# Tuning a nanobody against a DUF3567 protein

The starting design was a 115-residue nanobody modelled against a mostly helical surface of its target, a DUF3567 domain-containing protein from unclassified Betaproteobacteria. Every structure and binding effect described here was computed rather than measured, so each is at best an educated guess.

Target sequence: MNVVFNSPYYQVLEYPEFNAFELVNHTRSTGALIQGEMASVLRANLQNLFAVDPTGEDVDEMIGGYEALMNLPVRYH

Starting nanobody: QVQLVESGGGLVQAGGSLRLSCAASGFTFNNYLLYWYRQAPGKEREWVAAINVESGATEYADSVKGRFTISRDNAKNTVYLQMNSLKPEDTAVYYCYVYKRRKYWGQGTQVTVSA

Co-folded model of the target and the binder:
């Protein structure tokens, strides 16, 4: 498990062994497990985004597009 | 200017099918998620399906898995929701939705499923 990004709004955790991401909405204390093809797409997009030295707001913007999927209760660490 | 226009709603008997369309205009960027939401009377809006418009990757809410299919026609800049095996509890106004810098909603299209 790798913490890829954390802001006041979102956290992004990567689980490389399972080709998965956990996306957390801090405001609502909810999250989503993103797997399969959608996880592969997200990984490529994050790699491209981080290659150009993004602001925290740029990353929040990308993850915010997934916010609707973040509908399950989660525990923070 | 981003605009989303839904169409294809109507009245259908339980067990029937409808196909909704969401015509999108006013944006040219790639790699975004487009969602179908629905809102039944007296309830909060809930998402039912999502598609990454560039890759075609999809997700579905558990309540519609196996019955609904989201798809895209890139040449027409249109996203579809094929709804099969419809149930009375699918009755709602269906909206398409995109987030890019801000939230964009269509006007909605009514789907009514009679018993």
């Amino acid at each position: 498990m790798n913490v890829v990004f954390n802001s006041p709004y979102y956290q992004v955790l990567e689980y490389p062994e399972f080709n998965a991401f956990e996306l957390v909405n801090h405001t609502r204390s909810t999250g989503a497990l993103i797997q399969g093809e959608m996880a592969s797409v997200l990984r490529a997009n994050l790699q491209n985004l981080f290659a150009v030295d993004p602001t925290g707001e740029d990353v929040d913007e990308m993850i915010g597009g997934y916010e609707a999927l973040m509908n399950l209760p989660v525990r923070y660490h | 200017q981003v605009q989303l226009v839904e169409s294809g709603g109507g009245l259908v008997q339980a067990g029937g099918s409808l196909r909704l369309s969401c015509a999108a205009s006013g944006f040219t960027f790639n790699n975004y998620l487009l969602y179908w939401y629905r809102q039944a009377p007296g309830k909060e809006r809930e998402w039912v399906a999502a598609i990454n418009v560039e890759s075609g990757a999809t997700e579905y809410a558990d309540s519609v898995k196996g019955r609904f299919t989201i798809s895209r026609d890139n040449a027409k800049n249109t996203v579809y929701l094929q709804m099969n095996s419809l149930k009375p509890e699918d009755t709602a106004v269906y909206y398409c939705y995109v987030y890019k810098r801000r939230k964009y909603w269509g006007q909605g299209t009514q789907v009514t499923v009679s018993a």

Residues are numbered sequentially along each chain, not by an antibody scheme. In the binder's CDR1 loop, Asn31 hydrogen-bonded to the target's Asn45, and Leu33 nestled against the target's Met38 and Tyr66. The binder's Tyr35, with framework residues Tyr37 and Trp47, covered a hydrophobic patch formed by the target's Ala68 and Leu69.

From CDR2, Ser55 met the target's Val41, Ala57 lay against its Glu37 and Met38, and Glu59 also leaned on Met38. In CDR3, Tyr99 stretched across the target's Glu61, Gly64 and Gly65, and both Tyr99 and the backbone of Arg101 hydrogen-bonded to that glutamate. Each design below made one substitution in the parent, meaning the best design up to that point.

1. With Y35N in place in CDR1, the binder was predicted to outperform the parent. The tyrosine had hydrogen-bonded to the backbone of the target's Gly65 and rested on Ala68 and Leu69, whereas the asparagine only grazed the latter pair. Meanwhile, the binder's Glu59 gained contact with Leu69. Removing a bulky ring may have let the surrounding surface settle more comfortably, outweighing the lost contacts. Y35N was carried forward.

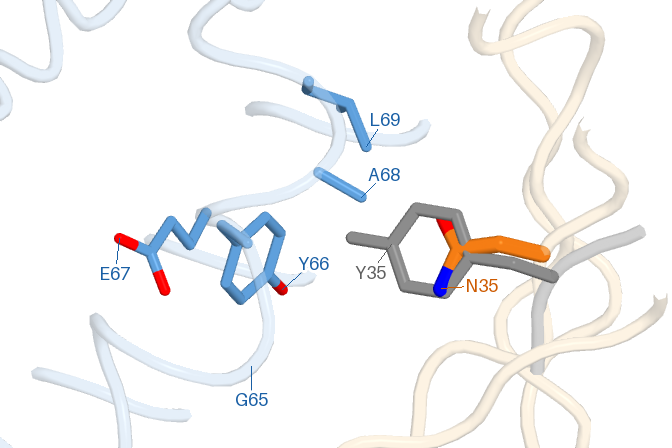
Y35N beside target residues Gly65, Ala68 and Leu69, with the old side chain in gray, the new one in orange and the target's residues in blue. Here and below, any dashes link polar atoms that lie close in one sampled model; a bond that most other predictions lack is treated as absent in the text.

2. For the Y97I design, altered in CDR3, predicted affinity fell steeply relative to the parent. Tyr97 had only brushed the target's Ala68, yet with isoleucine there the binder could not be placed reliably on the target. So light a contact does not explain the loss, though the ring may have supported the nanobody's own binding surface. Tyr97 stayed.

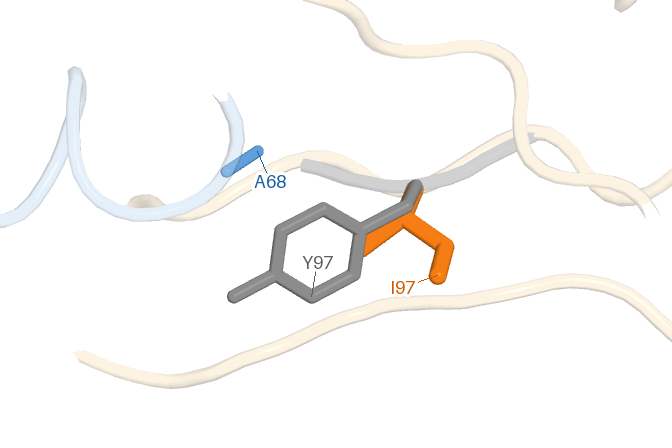
Y97I near the target's Ala68, with the variant superimposed on the parent's pose.

3. The computed effect of A57V in CDR2 was a large reduction in binding compared with the parent. Ala57 had fitted against the target's helical residues Glu37 and Met38, and the valine design had no convincing bound arrangement. Valine branches close to the backbone, so it probably needed more room than this spot offered. The alanine was retained.

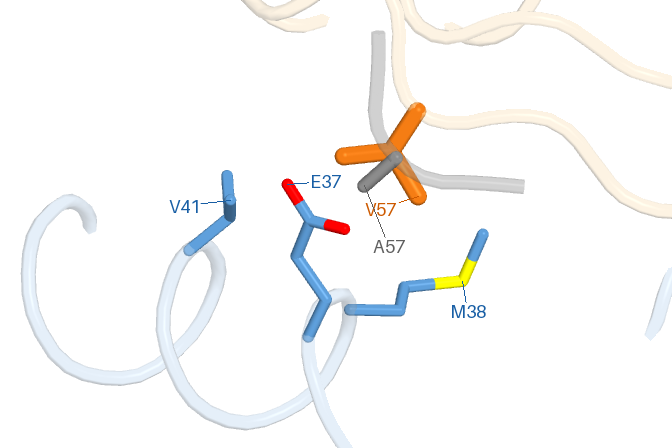
A57V with the target's Glu37, Met38 and Val41.

4. In silico, the affinity of the CDR1 design L33V declined relative to the parent. Leucine had reached the target's Met38 and Tyr66, while the shorter valine kept Tyr66 and traded Met38 for Gly65. Elsewhere, the binder's Asn35 settled on the target's Ala68, its Ala50 met Leu69, and its Asn52 hydrogen-bonded to Tyr66. These additions did not compensate, which suggests that leucine's reach across this hydrophobic surface mattered more. Leu33 was kept.

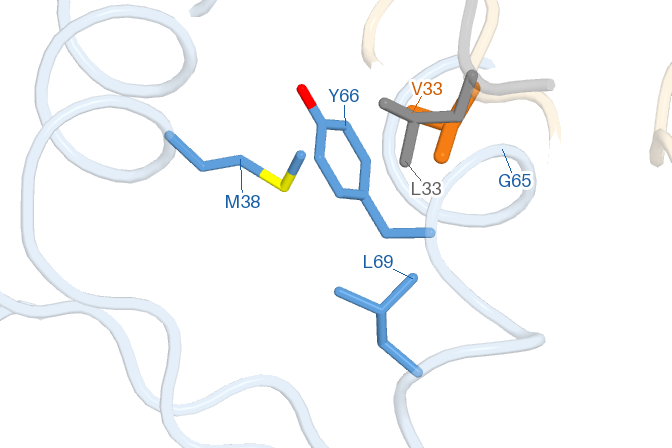
L33V among the target's Met38, Gly65, Tyr66 and Leu69.

5. With F29D in CDR1, the prediction was that the binder might well hold the target more avidly than the parent did. Neither phenylalanine nor aspartate made lasting contact with the target, and the hydrogen bonds from the binder's Tyr99 and Arg101 backbone to the target's Glu61 disappeared. The contacts therefore do not account for the gain. Replacing an aromatic ring with a small charged group could have changed how the loop sat, but that is conjecture. F29D joined Y35N in the parent.

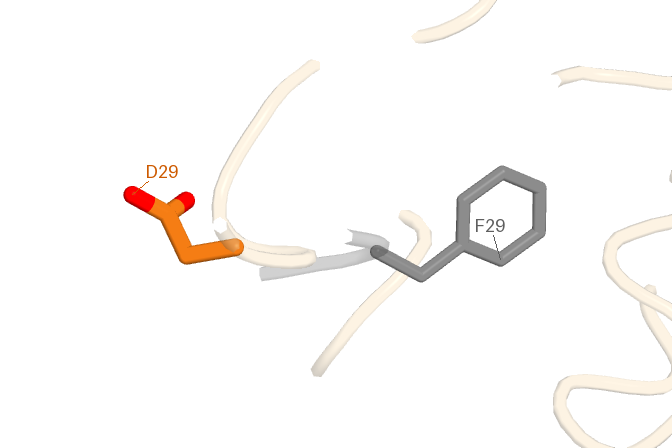
F29D, with the earlier binder superimposed on the new pose and no target residue near enough to be drawn.

6. With Y99I in CDR3, the binder was expected to bind far less tightly than the parent. Tyrosine had covered the target's Glu61, Gly64 and Gly65, but isoleucine reached only the glycines. Because glycines have no side chain, they leave a flat stretch on a helix, and a long, flat ring probably covered it better than a short, branched group could. The parent kept Tyr99.

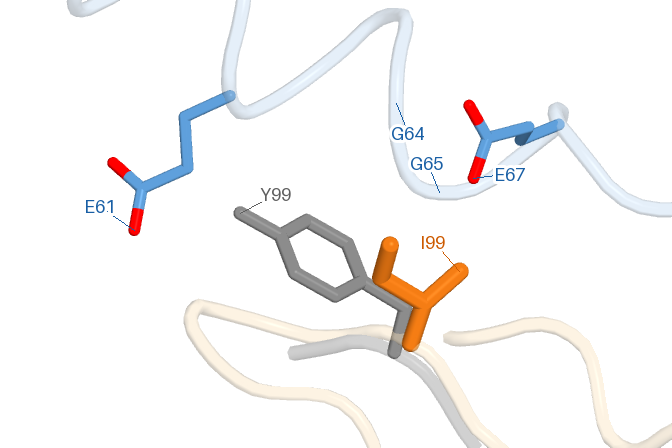
Y99I opposite the target's Glu61, Gly64 and Gly65.

7. With L33Y in place, the modelled binder underperformed the parent by a wide margin. Where leucine had sat against the target's Met38 and Tyr66, tyrosine left the complex without a dependable geometry. Taken with the valine result, this pointed to a site that is particular about shape, with valine perhaps too short and tyrosine too bulky or rigid. The substitution was dropped.

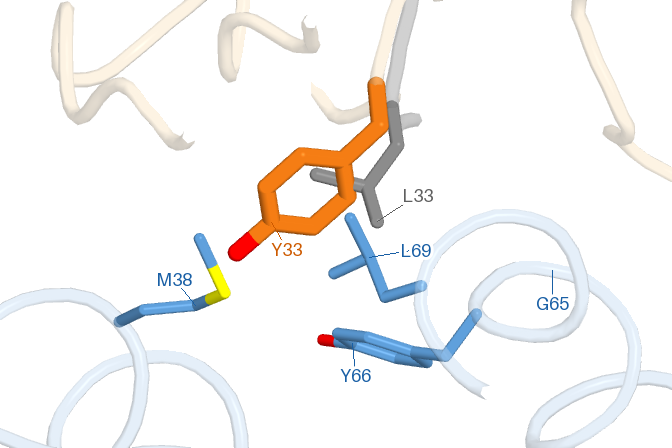
L33Y with target residues Met38, Gly65, Tyr66 and Leu69.

8. For the N52H design, changed in CDR2, computed affinity rose relative to the parent. Asparagine had only skimmed the target's Met38 and Val41, whereas histidine made firm contact with Val41. Its ring is larger than an amide but still polar, so it plausibly filled a gap beside the helix while preserving the position's character. The parent now carried Y35N, F29D and N52H.

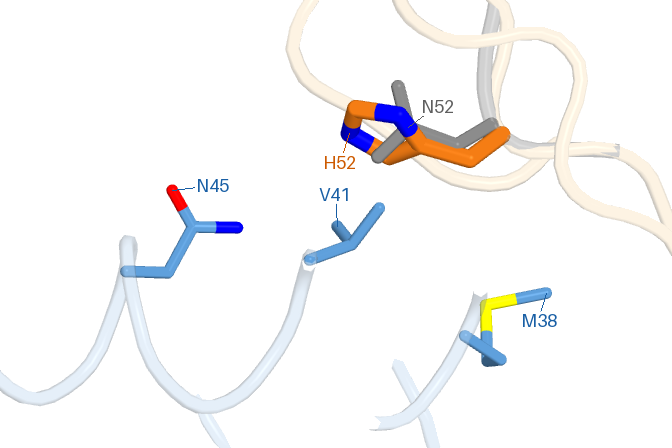
N52H facing the target's Met38, Val41 and Asn45.

9. The predicted effect of L33R, judged against the parent, was a severe loss of binding. In this parent, Leu33 touched the target's Met38, Tyr66 and Leu69, and with arginine no trustworthy binding mode emerged. A long, charged side chain would likely be costly to bury among those hydrophobic groups. Leucine again remained.

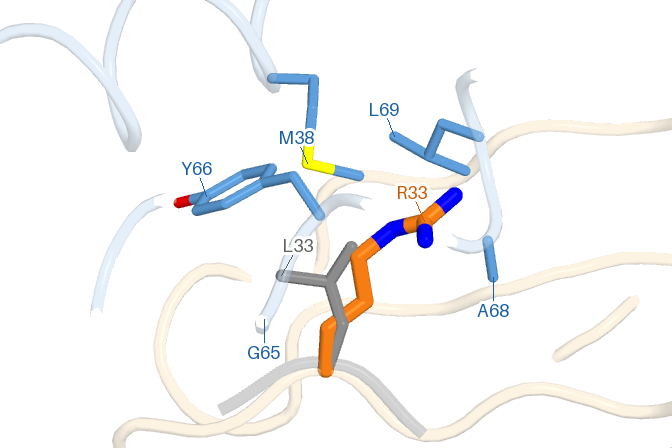
L33R overlaid on the parent's pose, near the target's Met38, Tyr66 and Leu69.

10. In silico, the affinity of the CDR3 design R101Y was on par with the parent's. The parent's Arg101 had by now regained its backbone hydrogen bond to the target's Glu61, and it also lay against that residue and formed a salt bridge with it. Tyrosine preserved all but the salt bridge, and the binder's Tyr99 picked up a hydrogen bond to Glu61. Perhaps the charge pair was worth little, or the new bond offset its loss. The parent was unchanged.

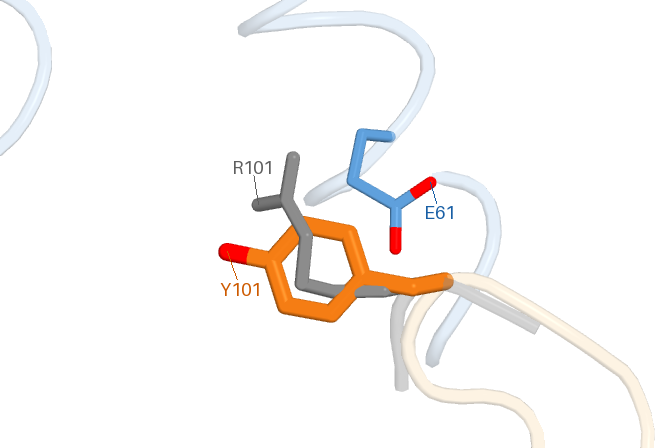
R101Y next to the target's Glu61.

11. With R101E, the modelling suggested that the binder might well hold the target just as the parent did. Arginine's backbone hydrogen bond, packing and salt bridge with the target's Glu61 gave way to a negative charge close to that same glutamate. Like charges normally repel, so the tolerance suggests a position where water screens the charges and the side chain contributes little. Arg101 was left in place.

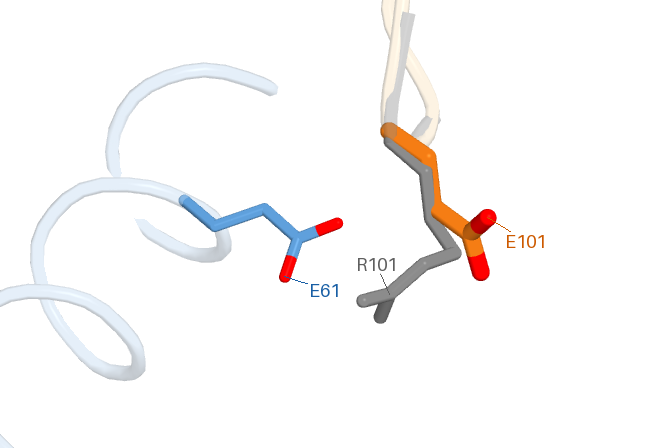
R101E alongside the target's Glu61.

12. With N35E, the binder was expected to bind much more weakly than the parent. Asn35 had made only glancing contact with the target's Ala68, and the glutamate design found no well-defined position on the target. The likely problem was a charge pushed toward a hydrophobic patch. Since asparagine had also beaten tyrosine, this position seemed to prefer something small and neutral, and Asn35 stayed.

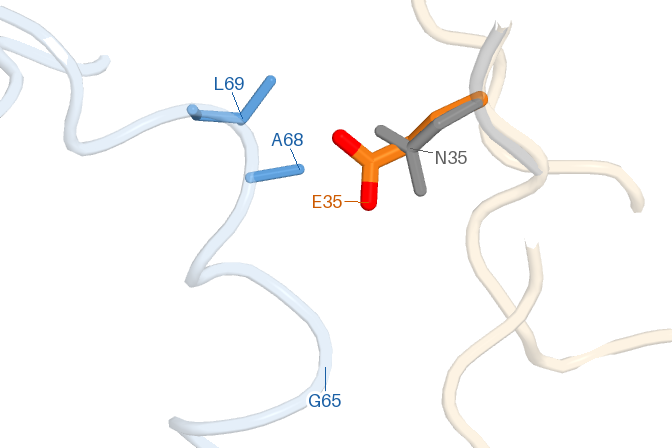
N35E superimposed on the parent's pose, with the target's Gly65, Ala68 and Leu69.

13. With T58D in place in CDR2, the binder matched the parent in predicted binding. Threonine and aspartate alike only brushed the target's Met38. Although its neighbours Ala57 and Glu59 both pressed on that methionine, this side chain apparently lay far enough from the interface to take a charge without consequence. The substitution was not adopted.

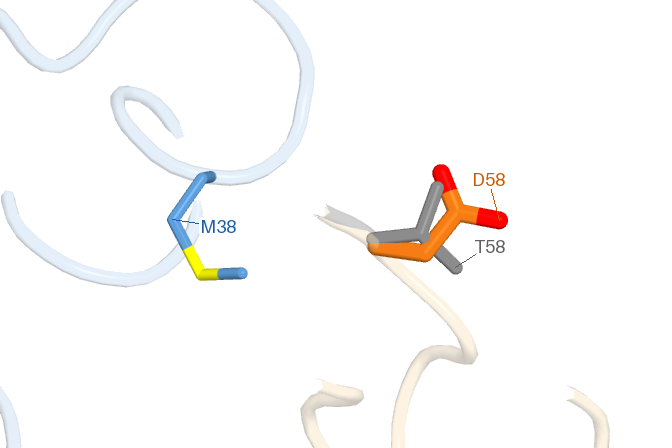
T58D near the target's Met38.

14. For the H52I design, modelled affinity fell relative to the parent. Histidine had rested on the target's Val41, while isoleucine engaged Met38 and Tyr66 as well. At the same time, the binder's Leu33 lost its hold on Met38. The branched side chain may have competed with leucine for the same surface, so that touching more of the target gave a poorer overall fit. His52 was retained.

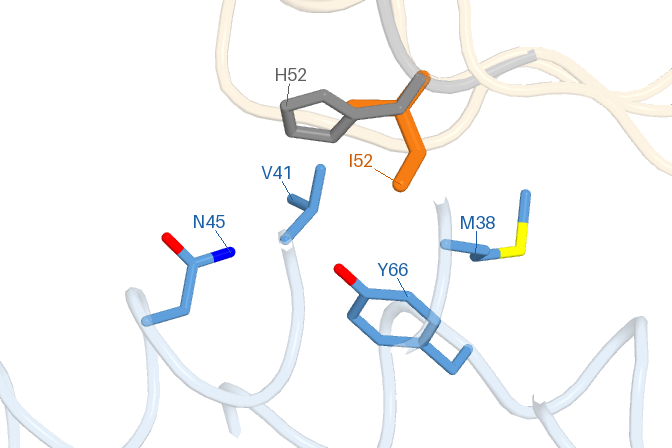
H52I among the target's Met38, Val41, Asn45 and Tyr66.

15. The computed effect of T58S on binding, judged against the parent, was neutral. Serine kept threonine's hydroxyl and shed its methyl group, and the faint contact with the target's Met38 was the same as before. Together with the aspartate result, this implied that little depended on this side chain. Thr58 remained.

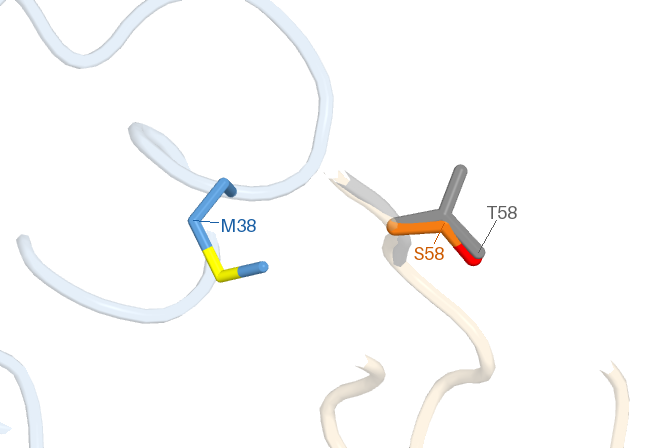
T58S beside the target's Met38.

16. In silico, the affinity of the CDR1 design N31S declined relative to the parent. Asparagine had hydrogen-bonded to the target's Asn45, but serine made no persistent contact, and the binder's Arg101 also stopped resting against the target's Glu61. Serine can form hydrogen bonds, but it was probably too short to reach Asn45. Asn31 was kept.

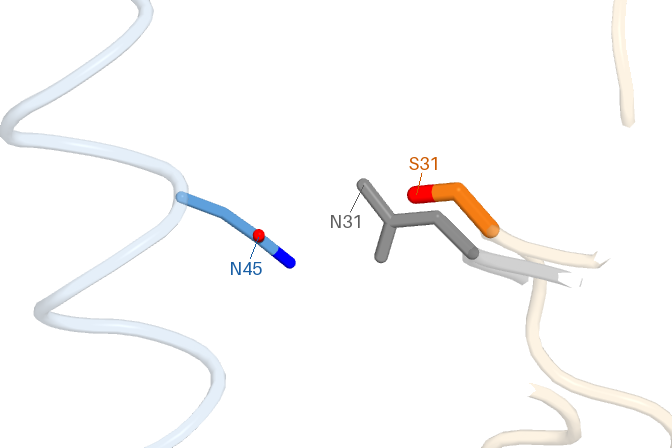
N31S opposite the target's Asn45.

The best design overall was design 8, which combined Y35N, F29D and N52H. It was predicted to bind far better than the starting nanobody, and its interface was modelled with confidence.

Final nanobody: QVQLVESGGGLVQAGGSLRLSCAASGFTDNNYLLNWYRQAPGKEREWVAAIHVESGATEYADSVKGRFTISRDNAKNTVYLQMNSLKPEDTAVYYCYVYKRRKYWGQGTQVTVSA

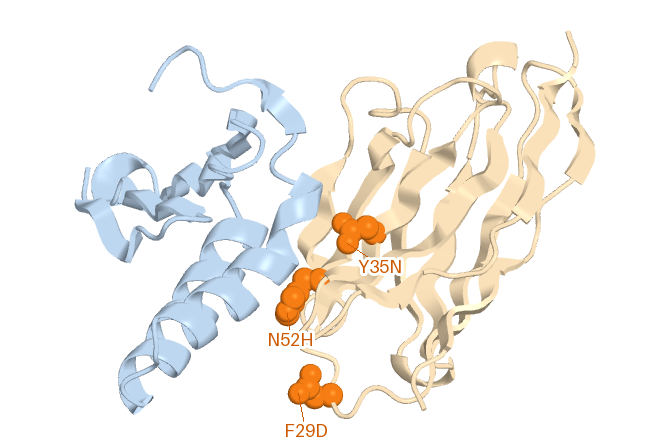
The whole final complex, with the target in pale blue, the binder in pale orange and the side chains that differ from the start as orange spheres.

Against this target, the predictions favored a closely fitted hydrophobic center. The binder's Leu33 spanned the target's Met38, Tyr66 and Leu69, and did better than shorter, aromatic or charged replacements. Framework residues Tyr37 and Trp47 covered the target's Ala68 and Leu69 patch, and the binder's Glu59 touched Met38 and Leu69, though none of these three was varied.

Around that center, the favored binder had a tiny alanine at 57, a small neutral asparagine at 35, a histidine at 52 against the target's Val41, and an asparagine at 31 long enough to reach the target's Asn45. Tyrosine was strongly preferred to isoleucine at 99, over the target's glycines, and also at 97, despite little direct contact. Aspartate at 29 helped for reasons the contacts did not reveal, while positions 58 and 101 accepted the replacements tried without gain or loss.

The predictions argued against adding bulk at binder positions 33 or 57, placing arginine at 33 or glutamate at 35 beside the hydrophobic surface, and shortening the side chains at 31, 33 or 99. They also cautioned against chasing extra contacts: valine at 33 and isoleucine at 52 each brought new ones, but both cost position 33 its contact with the target's Met38, and both were expected to bind less well.